The target is a FAS1 domain-containing protein from Archaea; FAS1 domains are an ancient fold often associated with cell adhesion. The binder is a minibinder of 71 residues, and two of its helices lie against the target.

Target sequence: MINQPQSDIMTVLMGMNETDTAKSMMVTGSIDRVLSRGTHTVFAPGETVIREMDADREQISALTNYMHTANQTMQGFITDSMVMPADMARGKTITMLNGKTLSASSKDGTLMLDGARITRAIQATNGMIYVIDSIPGQ

Starting binder sequence: SRDELKTHLHYLEVAKKALQKREARLIENIEELTEDDAEEKSENIRVLEKVRIQIPFLQIQIDAAREELAA

Predicted starting complex, target first:
Amino acid sequence: MINQPQSDIMTVLMGMNETDTAKSMMVTGSIDRVLSRGTHTVFAPGETVIREMDADREQISALTNYMHTANQTMQGFITDSMVMPADMARGKTITMLNGKTLSASSKDGTLMLDGARITRAIQATNGMIYVIDSIPGQ
Amino acid sequence: SRDELKTHLHYLEVAKKALQKREARLIENIEELTEDDAEEKSENIRVLEKVRIQIPFLQIQIDAAREELAA
Repeated sequence: MINQPQSDIMTVLMGMNETDTAKSMMVTGSIDRVLSRGTHTVFAPGETVIREMDADREQISALTNYMHTANQTMQGFITDSMVMPADMARGKTITMLNGKTLSASSKDGTLMLDGARITRAIQATNGMIYVIDSIPGQ
Repeated sequence: SRDELKTHLHYLEVAKKALQKREARLIENIEELTEDDAEEKSENIRVLEKVRIQIPFLQIQIDAAREELAA
């Protein structure tokens, strides 16, 4: 099937198999409401990244604390603009919703975000989704 | 709004179903690994523990959203 994007970011993410933990955190942190308006780019952690995310704050003892932590964590993986693969390859500096800045690049034809490999890029009707295989910034 | 809440509830339900599927796959993988795969087995157990924490939290949110929609 060769199509223009037919689905928004949340619909695409909810249908992806490799982002189970990321989609859980996105919904728990009410990120679906953030993404409902405007254009965004989401750098979705793949399942291998979950090992590296600091879920050892296992002392999440209340739902409210977990919801806040999920929101804050996922804001570090989202920006309020359409970042196309060409922008990534050109070496754009990207400011995330939490104010953190990350540097895009390309190495041997593979898109990178501060050392994290982009394993998949999907265009949605309201932005871009990139799947990452490690935590950016190391 | 009620429409936004209904959409959010749908996403919660999808996210929970996805994690339940992943939980089942992790259990199956752990059962298939041998003593020669100890590091991989330990890693899968650790991930499984994290998934098992998330599922009840999603359920609590689902229950809350359903209650709000029923009011």

The site is a mixed surface, mostly helical with some loop. On one side, the target's Met10, Met14 and Val27 form a greasy patch with acidic Asp32 beside it. On another, Ile60, Ala62, Leu63 and Tyr66 offer more hydrophobic surface. Between and around them are charges of both signs: acidic Asp20, Glu47, Asp54, Asp56 and Glu58, and basic Lys23 and Arg51.

In the starting design, helix 1 of the binder covers the first patch with Tyr11, Leu12 and Val14, while helix 2 reaches the second with Phe57 and Ile60. Polar side chains fill in around them. No experiment stands behind what follows: the structures and all the effects on binding are a model's predictions.

### His8, Arg22 and Gln54

What happens when His8 to Thr and Arg22 to Lys, both on helix 1, are combined with Gln54 to Met on helix 2? This variant is expected to reduce affinity strongly, so the parent sequence stays as it is. In the parent, His8 lies against the target's Val27 and hydrogen-bonds to Asp32, Arg22 forms a salt bridge with Glu47, and Gln54 hydrogen-bonds to Ser24. The model finds no dependable placement for the variant, so there are no new contacts to compare. Methionine cannot replace glutamine's hydrogen bond, which may contribute, but the three mutations cannot be separated here.

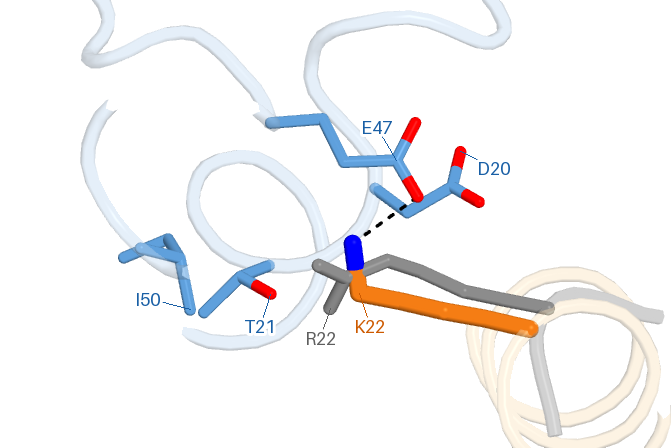
Arg22 to Lys, with the old side chain in gray, the new one in orange and the target's Asp20, Thr21, Glu47 and Ile50 in blue. Here and below, any dashes link polar atoms that lie close in one sampled model; the description keeps to bonds found in a majority of the models.

### Ala18, Lys21 and Gln54

Can Ala18 to Gly and Lys21 to Arg on helix 1, together with Gln54 to Arg on helix 2, improve on the same parent? The combination is predicted to be highly advantageous, and it becomes the new parent sequence. Lys21 has no lasting contact with the target, whereas Arg21 hydrogen-bonds to Asn17 and forms a salt bridge with Asp20, despite lying near the like-charged Lys23. Arg54 gives up glutamine's hydrogen bond to Ser24 but gains a salt bridge with Asp54, a hydrogen bond to Tyr66 and packing against Ile60 and Tyr66. Position 18 only grazes the target before and after. Added positive charge facing acidic residues is a plausible reason for the gain, though the three mutations share the credit.

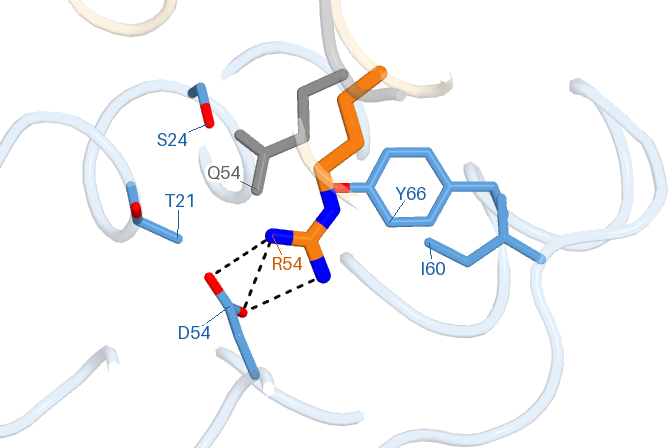
Gln54 to Arg, shown with the target's Thr21, Ser24, Asp54, Ile60 and Tyr66.

### Ala15, Arg46 and Arg54

How does the new parent respond to Ala15 to Met on helix 1 with Arg46 to Glu and Arg54 to Ala on helix 2? Binding is expected to weaken greatly, and the mutations are not kept. Ala15 sits against the target's Ser24, Arg46 is at the margin near Ala55, and Arg54 holds the salt bridge with Asp54. No reliable pose emerges for the variant. Alanine at 54 has neither the charge nor the reach to replace arginine, a likely part of the loss, but the larger residue at 15 and the reversed charge at 46 could matter too.

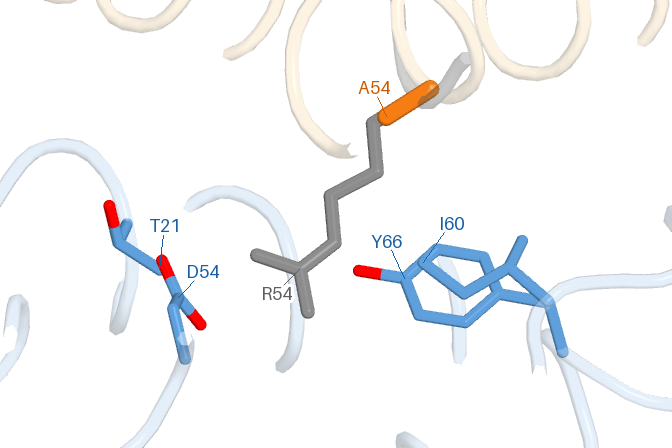
Arg54 to Ala, with the variant laid onto the earlier design's pose beside the target's Thr21, Asp54, Ile60 and Tyr66.

### Val47, Leu58 and Gln61

Does helix 2 accept Val47 to Gln, Leu58 to Tyr and Gln61 to Asn at once? The set is predicted to be severely damaging, and the parent sequence carries on unchanged. Val47 packs against the target's Asp54 and Ala55, and Leu58 lies at the fringe of Ser24 and Thr28. Gln61 hydrogen-bonds to Thr28, including its backbone, and rests on Leu63. The variant has no trustworthy predicted placement. Asparagine has the same amide as glutamine on a shorter side chain, so it may fall short of Thr28; how much each mutation contributes is unknown.

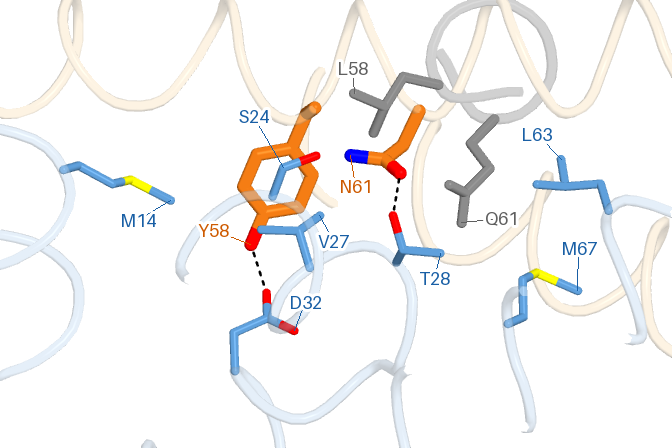
Gln61 to Asn and Leu58 to Tyr, near the target's Met14, Ser24, Val27, Thr28, Asp32, Leu63 and Met67.

### Arg22, Glu43 and Gln61

What if Arg22 to Lys on helix 1 is joined by Glu43 to Leu and Gln61 to His on helix 2? This variant, too, is expected to reduce affinity by a wide margin, and the parent is retained. Here the pose survives, so the contacts can be compared. Lys22 keeps the hydrogen bond to Thr21 and the salt bridge with Glu47 but loses arginine's salt bridge with Asp54. Leu43 shifts from Ala55 to Arg51, and the binder's Glu40 gains a salt bridge with Arg51. His61 loses both Thr28 hydrogen bonds and the packing on Leu63, touching Met67 instead. The lost polar contacts at 61 are a reasonable suspect, but the variant does not isolate them.

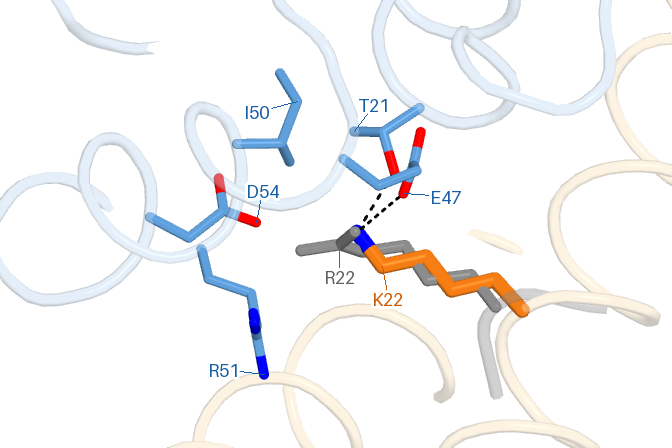
Arg22 to Lys, with the target's Thr21, Glu47, Ile50, Arg51 and Asp54.

### Leu12

Would a larger, aromatic side chain work on helix 1, with Leu12 to Phe as the only mutation? It is predicted to be strongly damaging, so Leu12 remains. In the parent, this leucine packs against the target's Val27. With phenylalanine, the model no longer commits to a pose. The bulkier ring may not fit the space that leucine fills, although no new contacts are available to confirm it.

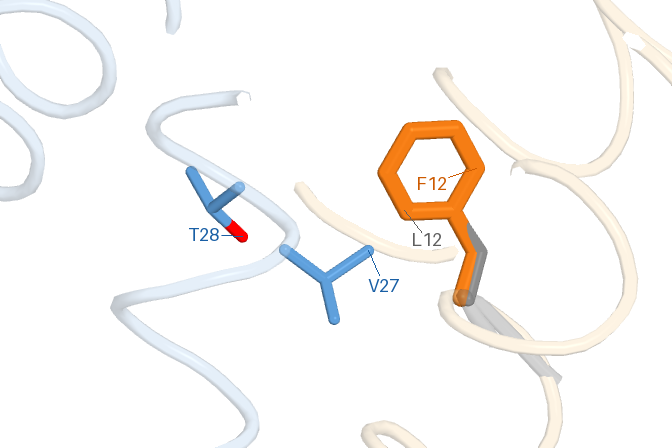
Leu12 to Phe, with the variant laid onto the earlier design's pose near the target's Val27 and Thr28.

### Val47, Ile53 and Arg54

How do Val47 to Leu, Ile53 to Asn and Arg54 to Gln fare together on helix 2? Affinity is expected to drop heavily, and none of the three is carried forward. Leu47 loses valine's packing on Asp54 and Ala55 and only skims Arg51. Asn53 no longer holds the target's Ile60, which Ile53 had covered. Gln54 still hydrogen-bonds to Asp54 but loses the salt bridge and its contacts with Ile60 and Tyr66. Hydrogen bonds from Arg22, Lys50 and Gln61 disappear as well. Replacing a hydrophobic and a charged residue with neutral polar ones probably hurts, but the shares cannot be divided.

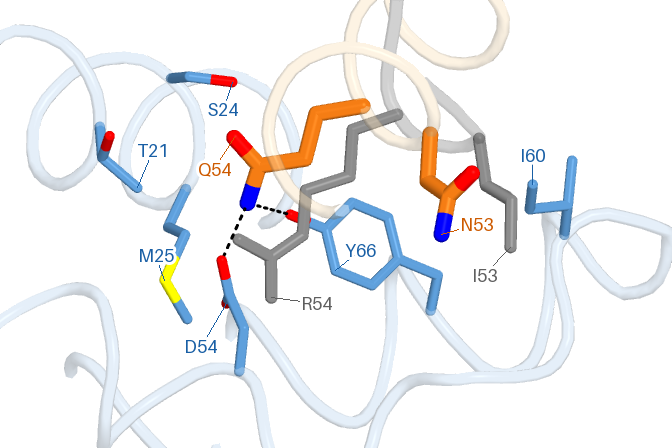
Arg54 to Gln and Ile53 to Asn, near the target's Thr21, Ser24, Met25, Asp54, Ile60 and Tyr66.

### Arg54

Can a large aromatic residue stand in for the arginine, with Arg54 to Trp alone? The model says no: the mutation is predicted to be very damaging, and arginine stays. Trp54 is hardly idle, since it packs against the target's Thr21, Asp54, Glu58 and Tyr66 and hydrogen-bonds to Asp54. What it lacks is a positive charge, so the salt bridge with Asp54 is gone. Hydrogen bonds made elsewhere by Arg22, Lys50 and Gln61 are lost too. Because this is a single mutation, the loss belongs to position 54, and the missing charge is the likeliest reason.

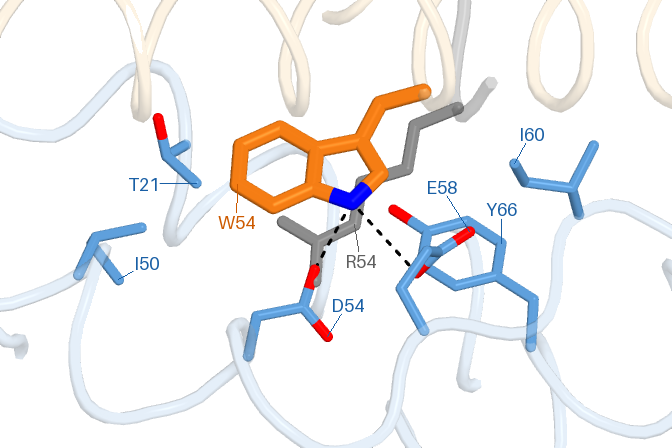
Arg54 to Trp, with the target's Thr21, Ile50, Asp54, Glu58, Ile60 and Tyr66.

### Leu26

What does Leu26 to Ala do near the far end of helix 1? It is predicted to be tolerated, with affinity about level with the parent, which is kept. Neither leucine nor alanine makes a lasting contact with the target, so a small effect on binding is unsurprising.

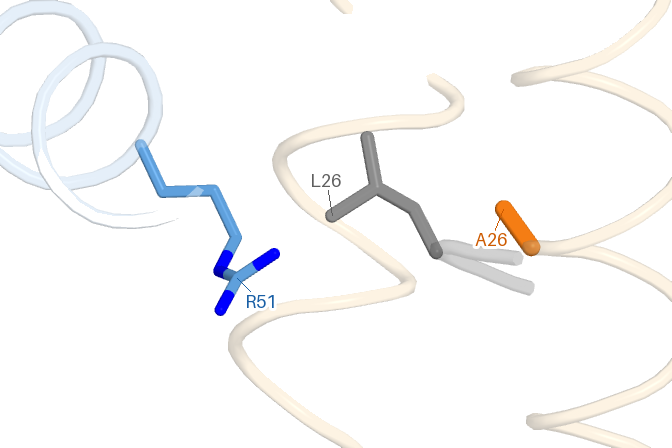
Leu26 to Ala, with the target's Arg51 as the nearby reference.

### Leu12, Ala15 and Arg21

Does helix 1 accommodate Leu12 to Met, Ala15 to Ser and Arg21 to Tyr in one variant? The trio is expected to reduce affinity severely, and the parent sequence holds. Leu12 packs on the target's Val27, Ala15 lies against Ser24, and Arg21 pairs with Asp20 while hydrogen-bonding to Asn17. The variant's position on the target is not predicted with confidence. Tyrosine cannot supply arginine's positive charge opposite Asp20, a possible contributor, but the two quieter substitutions are not cleared of blame.

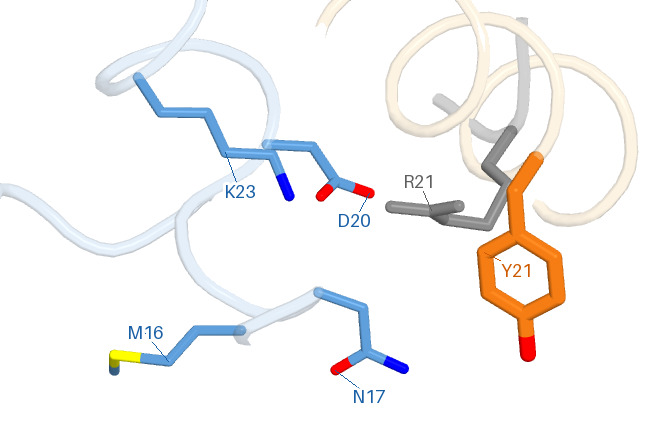
Arg21 to Tyr, beside the target's Met16, Asn17, Asp20 and Lys23.

### Val47, Arg54 and Leu58

What follows from Val47 to Gln, Arg54 to Tyr and Leu58 to Val on helix 2? The result is predicted to be badly damaging, and the parent is left alone. Gln47 loses its hold on the target's Asp54 and Ala55. Tyr54 keeps the packing on Ile60 and Tyr66 but not the salt bridge with Asp54 or the hydrogen bond to Tyr66. Val58 stays peripheral, near Thr28. The binder's Arg22, Lys50 and Gln61 each lose a hydrogen bond too. The missing charge at 54 again offers a sensible partial explanation, with the change at 47 a second candidate.

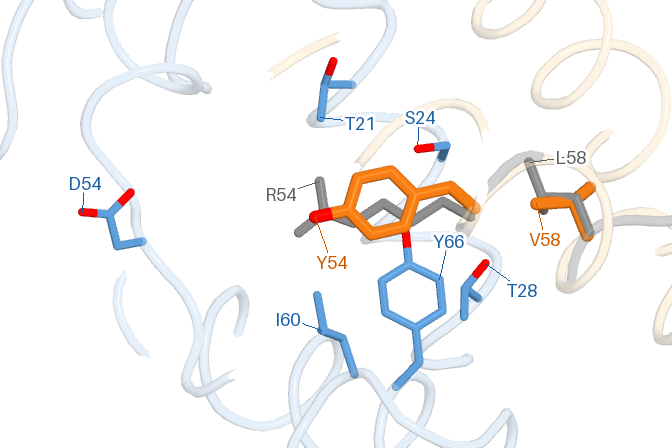
Arg54 to Tyr and Leu58 to Val, with the target's Thr21, Ser24, Thr28, Asp54, Ile60 and Tyr66.

### Tyr11, first substitution

Can a small polar residue replace the aromatic one on helix 1, through Tyr11 to Thr alone? Affinity is expected to fall sharply, so Tyr11 is retained. The tyrosine spans the target's Met10, Met14, Val27 and Asp32. Threonine leaves the model without a settled pose. It is much smaller and has no ring, so it probably cannot cover the same surface.

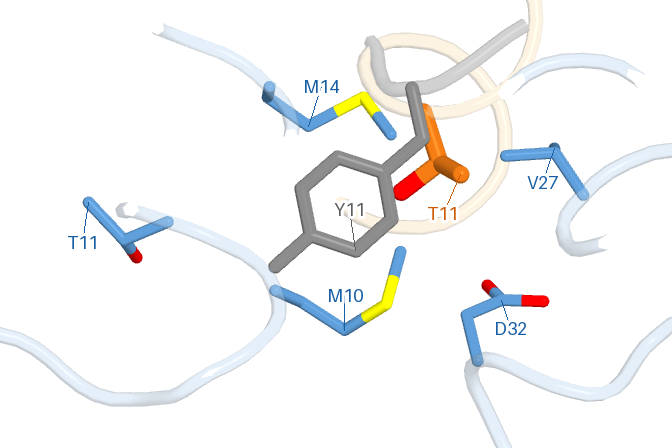
Tyr11 to Thr, with the variant laid onto the earlier design's pose near the target's Met10, Thr11, Met14, Val27 and Asp32.

### Asn29

What changes with Asn29 to Tyr, toward the end of helix 1? Very little: the mutation is predicted to be tolerated, neither helping nor hurting noticeably, and the parent sequence is unchanged. Asn29 only brushes the target's Arg51, and Tyr29 makes no lasting contact at all. A position this marginal seems to have little influence on binding.

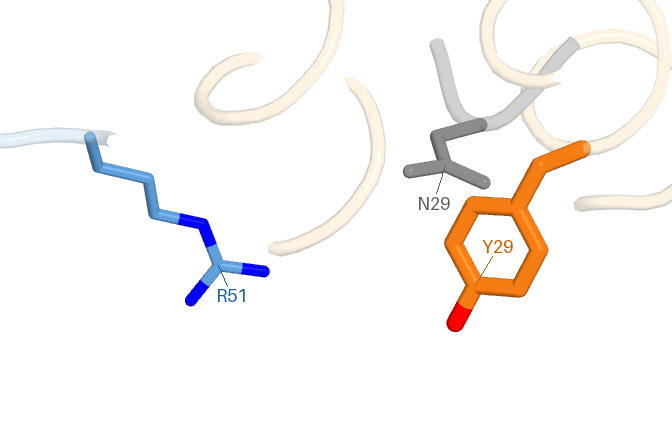
Asn29 to Tyr, near the target's Arg51.

### Tyr11, second substitution

And if Tyr11 to Ala removes nearly the whole side chain? This is also predicted to be highly damaging, and the tyrosine stays. The contacts at stake are the same: Met10, Met14, Val27 and Asp32 on the target. Once more the model gives no firm placement. Alanine is nonpolar, unlike threonine, yet fares no better in kind, which suggests that the size of the aromatic side chain matters here.

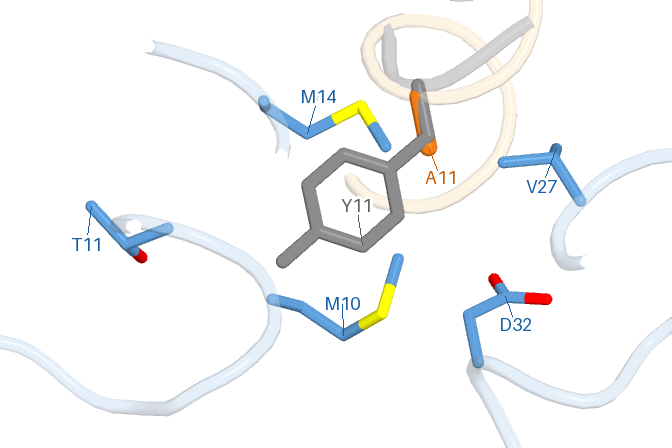
Tyr11 to Ala, with the variant laid onto the earlier design's pose near the target's Met10, Thr11, Met14, Val27 and Asp32.

### Gln61

Is there room for an aromatic residue late in helix 2, with Gln61 to Tyr by itself? The mutation is expected to reduce affinity strongly, and glutamine is kept. Gln61 hydrogen-bonds to the target's Thr28, both at its backbone and elsewhere on the residue, and packs on Thr28 and Leu63. The tyrosine variant yields no dependable pose. Tyrosine is bulkier and lacks the amide, so either poor fit or lost hydrogen bonding could be responsible.

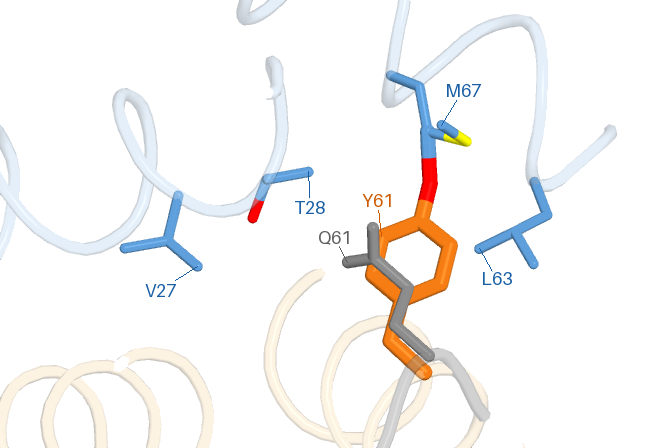
Gln61 to Tyr, with the target's Val27, Thr28, Leu63 and Met67.

### Leu19

How does helix 1 take Leu19 to Thr? Poorly, by prediction: the mutation is strongly damaging, and the parent keeps its leucine. Leu19 packs against the target's Ser24, while Thr19 hardly reaches it. The smaller, more polar side chain likely gives up useful hydrophobic contact, though one weakened contact seems a thin explanation for so large an effect.

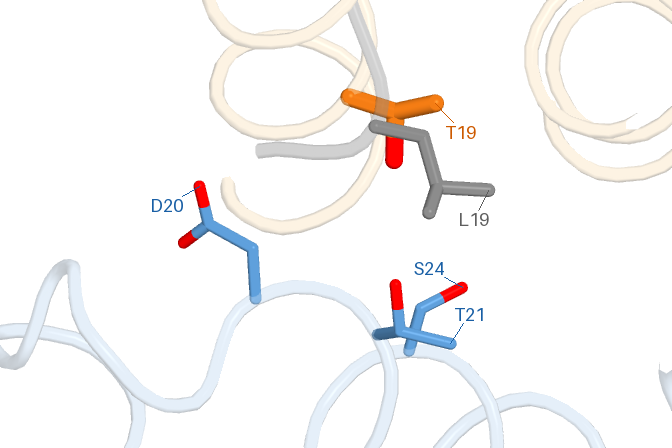
Leu19 to Thr, beside the target's Asp20, Thr21 and Ser24.

### Glu43

What does Glu43 to Leu do on helix 2 when made alone? It is expected to enhance affinity, a plain gain, and Leu43 enters the parent sequence. Glu43 packs on the target's Ala55; Leu43 keeps that contact and adds packing on Arg51. The binder's Glu40 also gains a salt bridge with Arg51. A hydrophobic side chain suits Ala55, and Glu40 can still answer the arginine's charge. The earlier losing combination with Lys22 and His61 therefore need not be blamed on this leucine.

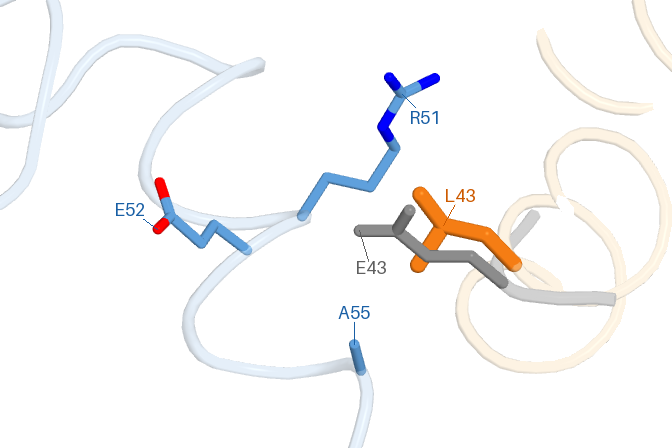
Glu43 to Leu, with the target's Arg51, Glu52 and Ala55.

### Val47

With Leu43 in place, what does Val47 to Leu add one helical turn further on? The mutation is predicted to be advantageous, again a plain improvement, and it is carried forward. Val47 packs on the target's Arg51 in this parent; Leu47 keeps that and also reaches Asp54. Nearby, Lys50 trades a hydrogen bond to the backbone of Arg57 for one to the backbone of Glu58. Leucine's greater length plausibly explains the extra contact. The same mutation sat in a losing combination earlier, but there it came with Asn53 and Gln54, and without Leu43.

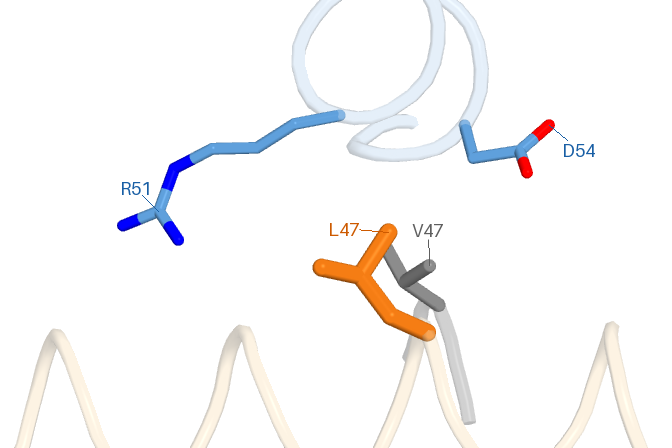
Val47 to Leu, near the target's Arg51 and Asp54.

### The final design

The best design overall carries Gly18, Arg21, Leu43, Leu47 and Arg54, and is predicted to bind far better than the starting one.

Final binder sequence: SRDELKTHLHYLEVAKKGLQRREARLIENIEELTEDDAEEKSLNIRLLEKVRIRIPFLQIQIDAAREELAA

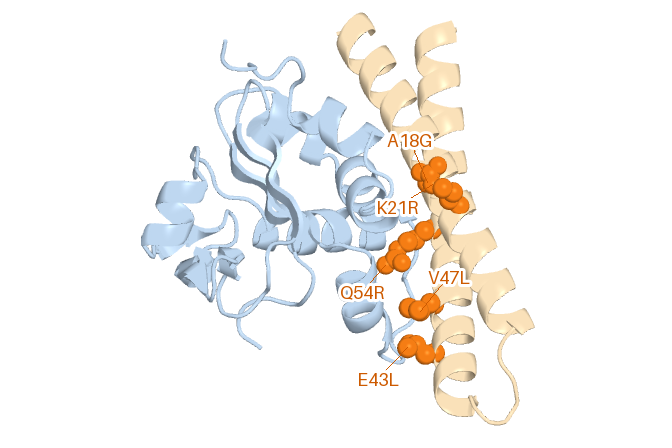
The whole final complex, with the target in pale blue, the binder in pale orange and the side chains that differ from the start as orange spheres.

### What this target wants from a binder

On helix 1, the predictions favor a large aromatic residue at 11 to cover Met10, Met14 and Val27, since both Thr and Ala fail there alone. They favor Leu at 12, where Phe fails alone and Met fails in company, and Leu at 19 rather than Thr. Arg21 looks useful opposite Asp20, but it arrived with other mutations, so its own share is unknown.

On helix 2, position 54 calls for a positive charge facing Asp54. Trp fails there by itself, and Gln, Tyr and Ala all appear in losing combinations. Gln61 is best left to hold Thr28: Tyr fails alone, while Asn and His fail alongside other mutations. Leucines at 43 and 47 suit the strip formed by Arg51, Asp54 and Ala55, with Glu40 pairing with Arg51. Gln at 47 appears only in losing sets.

Some questions stay open. Lys at 22, Asn at 53 and changes at 8, 15, 46 and 58 were tried only in losing groups, so caution is wiser than a firm rule. Positions 26 and 29 tolerate the single changes tried and may be freer to vary. Above all, the predictions warn against trading a matched charge for aromatic bulk at 54, or shrinking the side chains that cover the target's hydrophobic patch.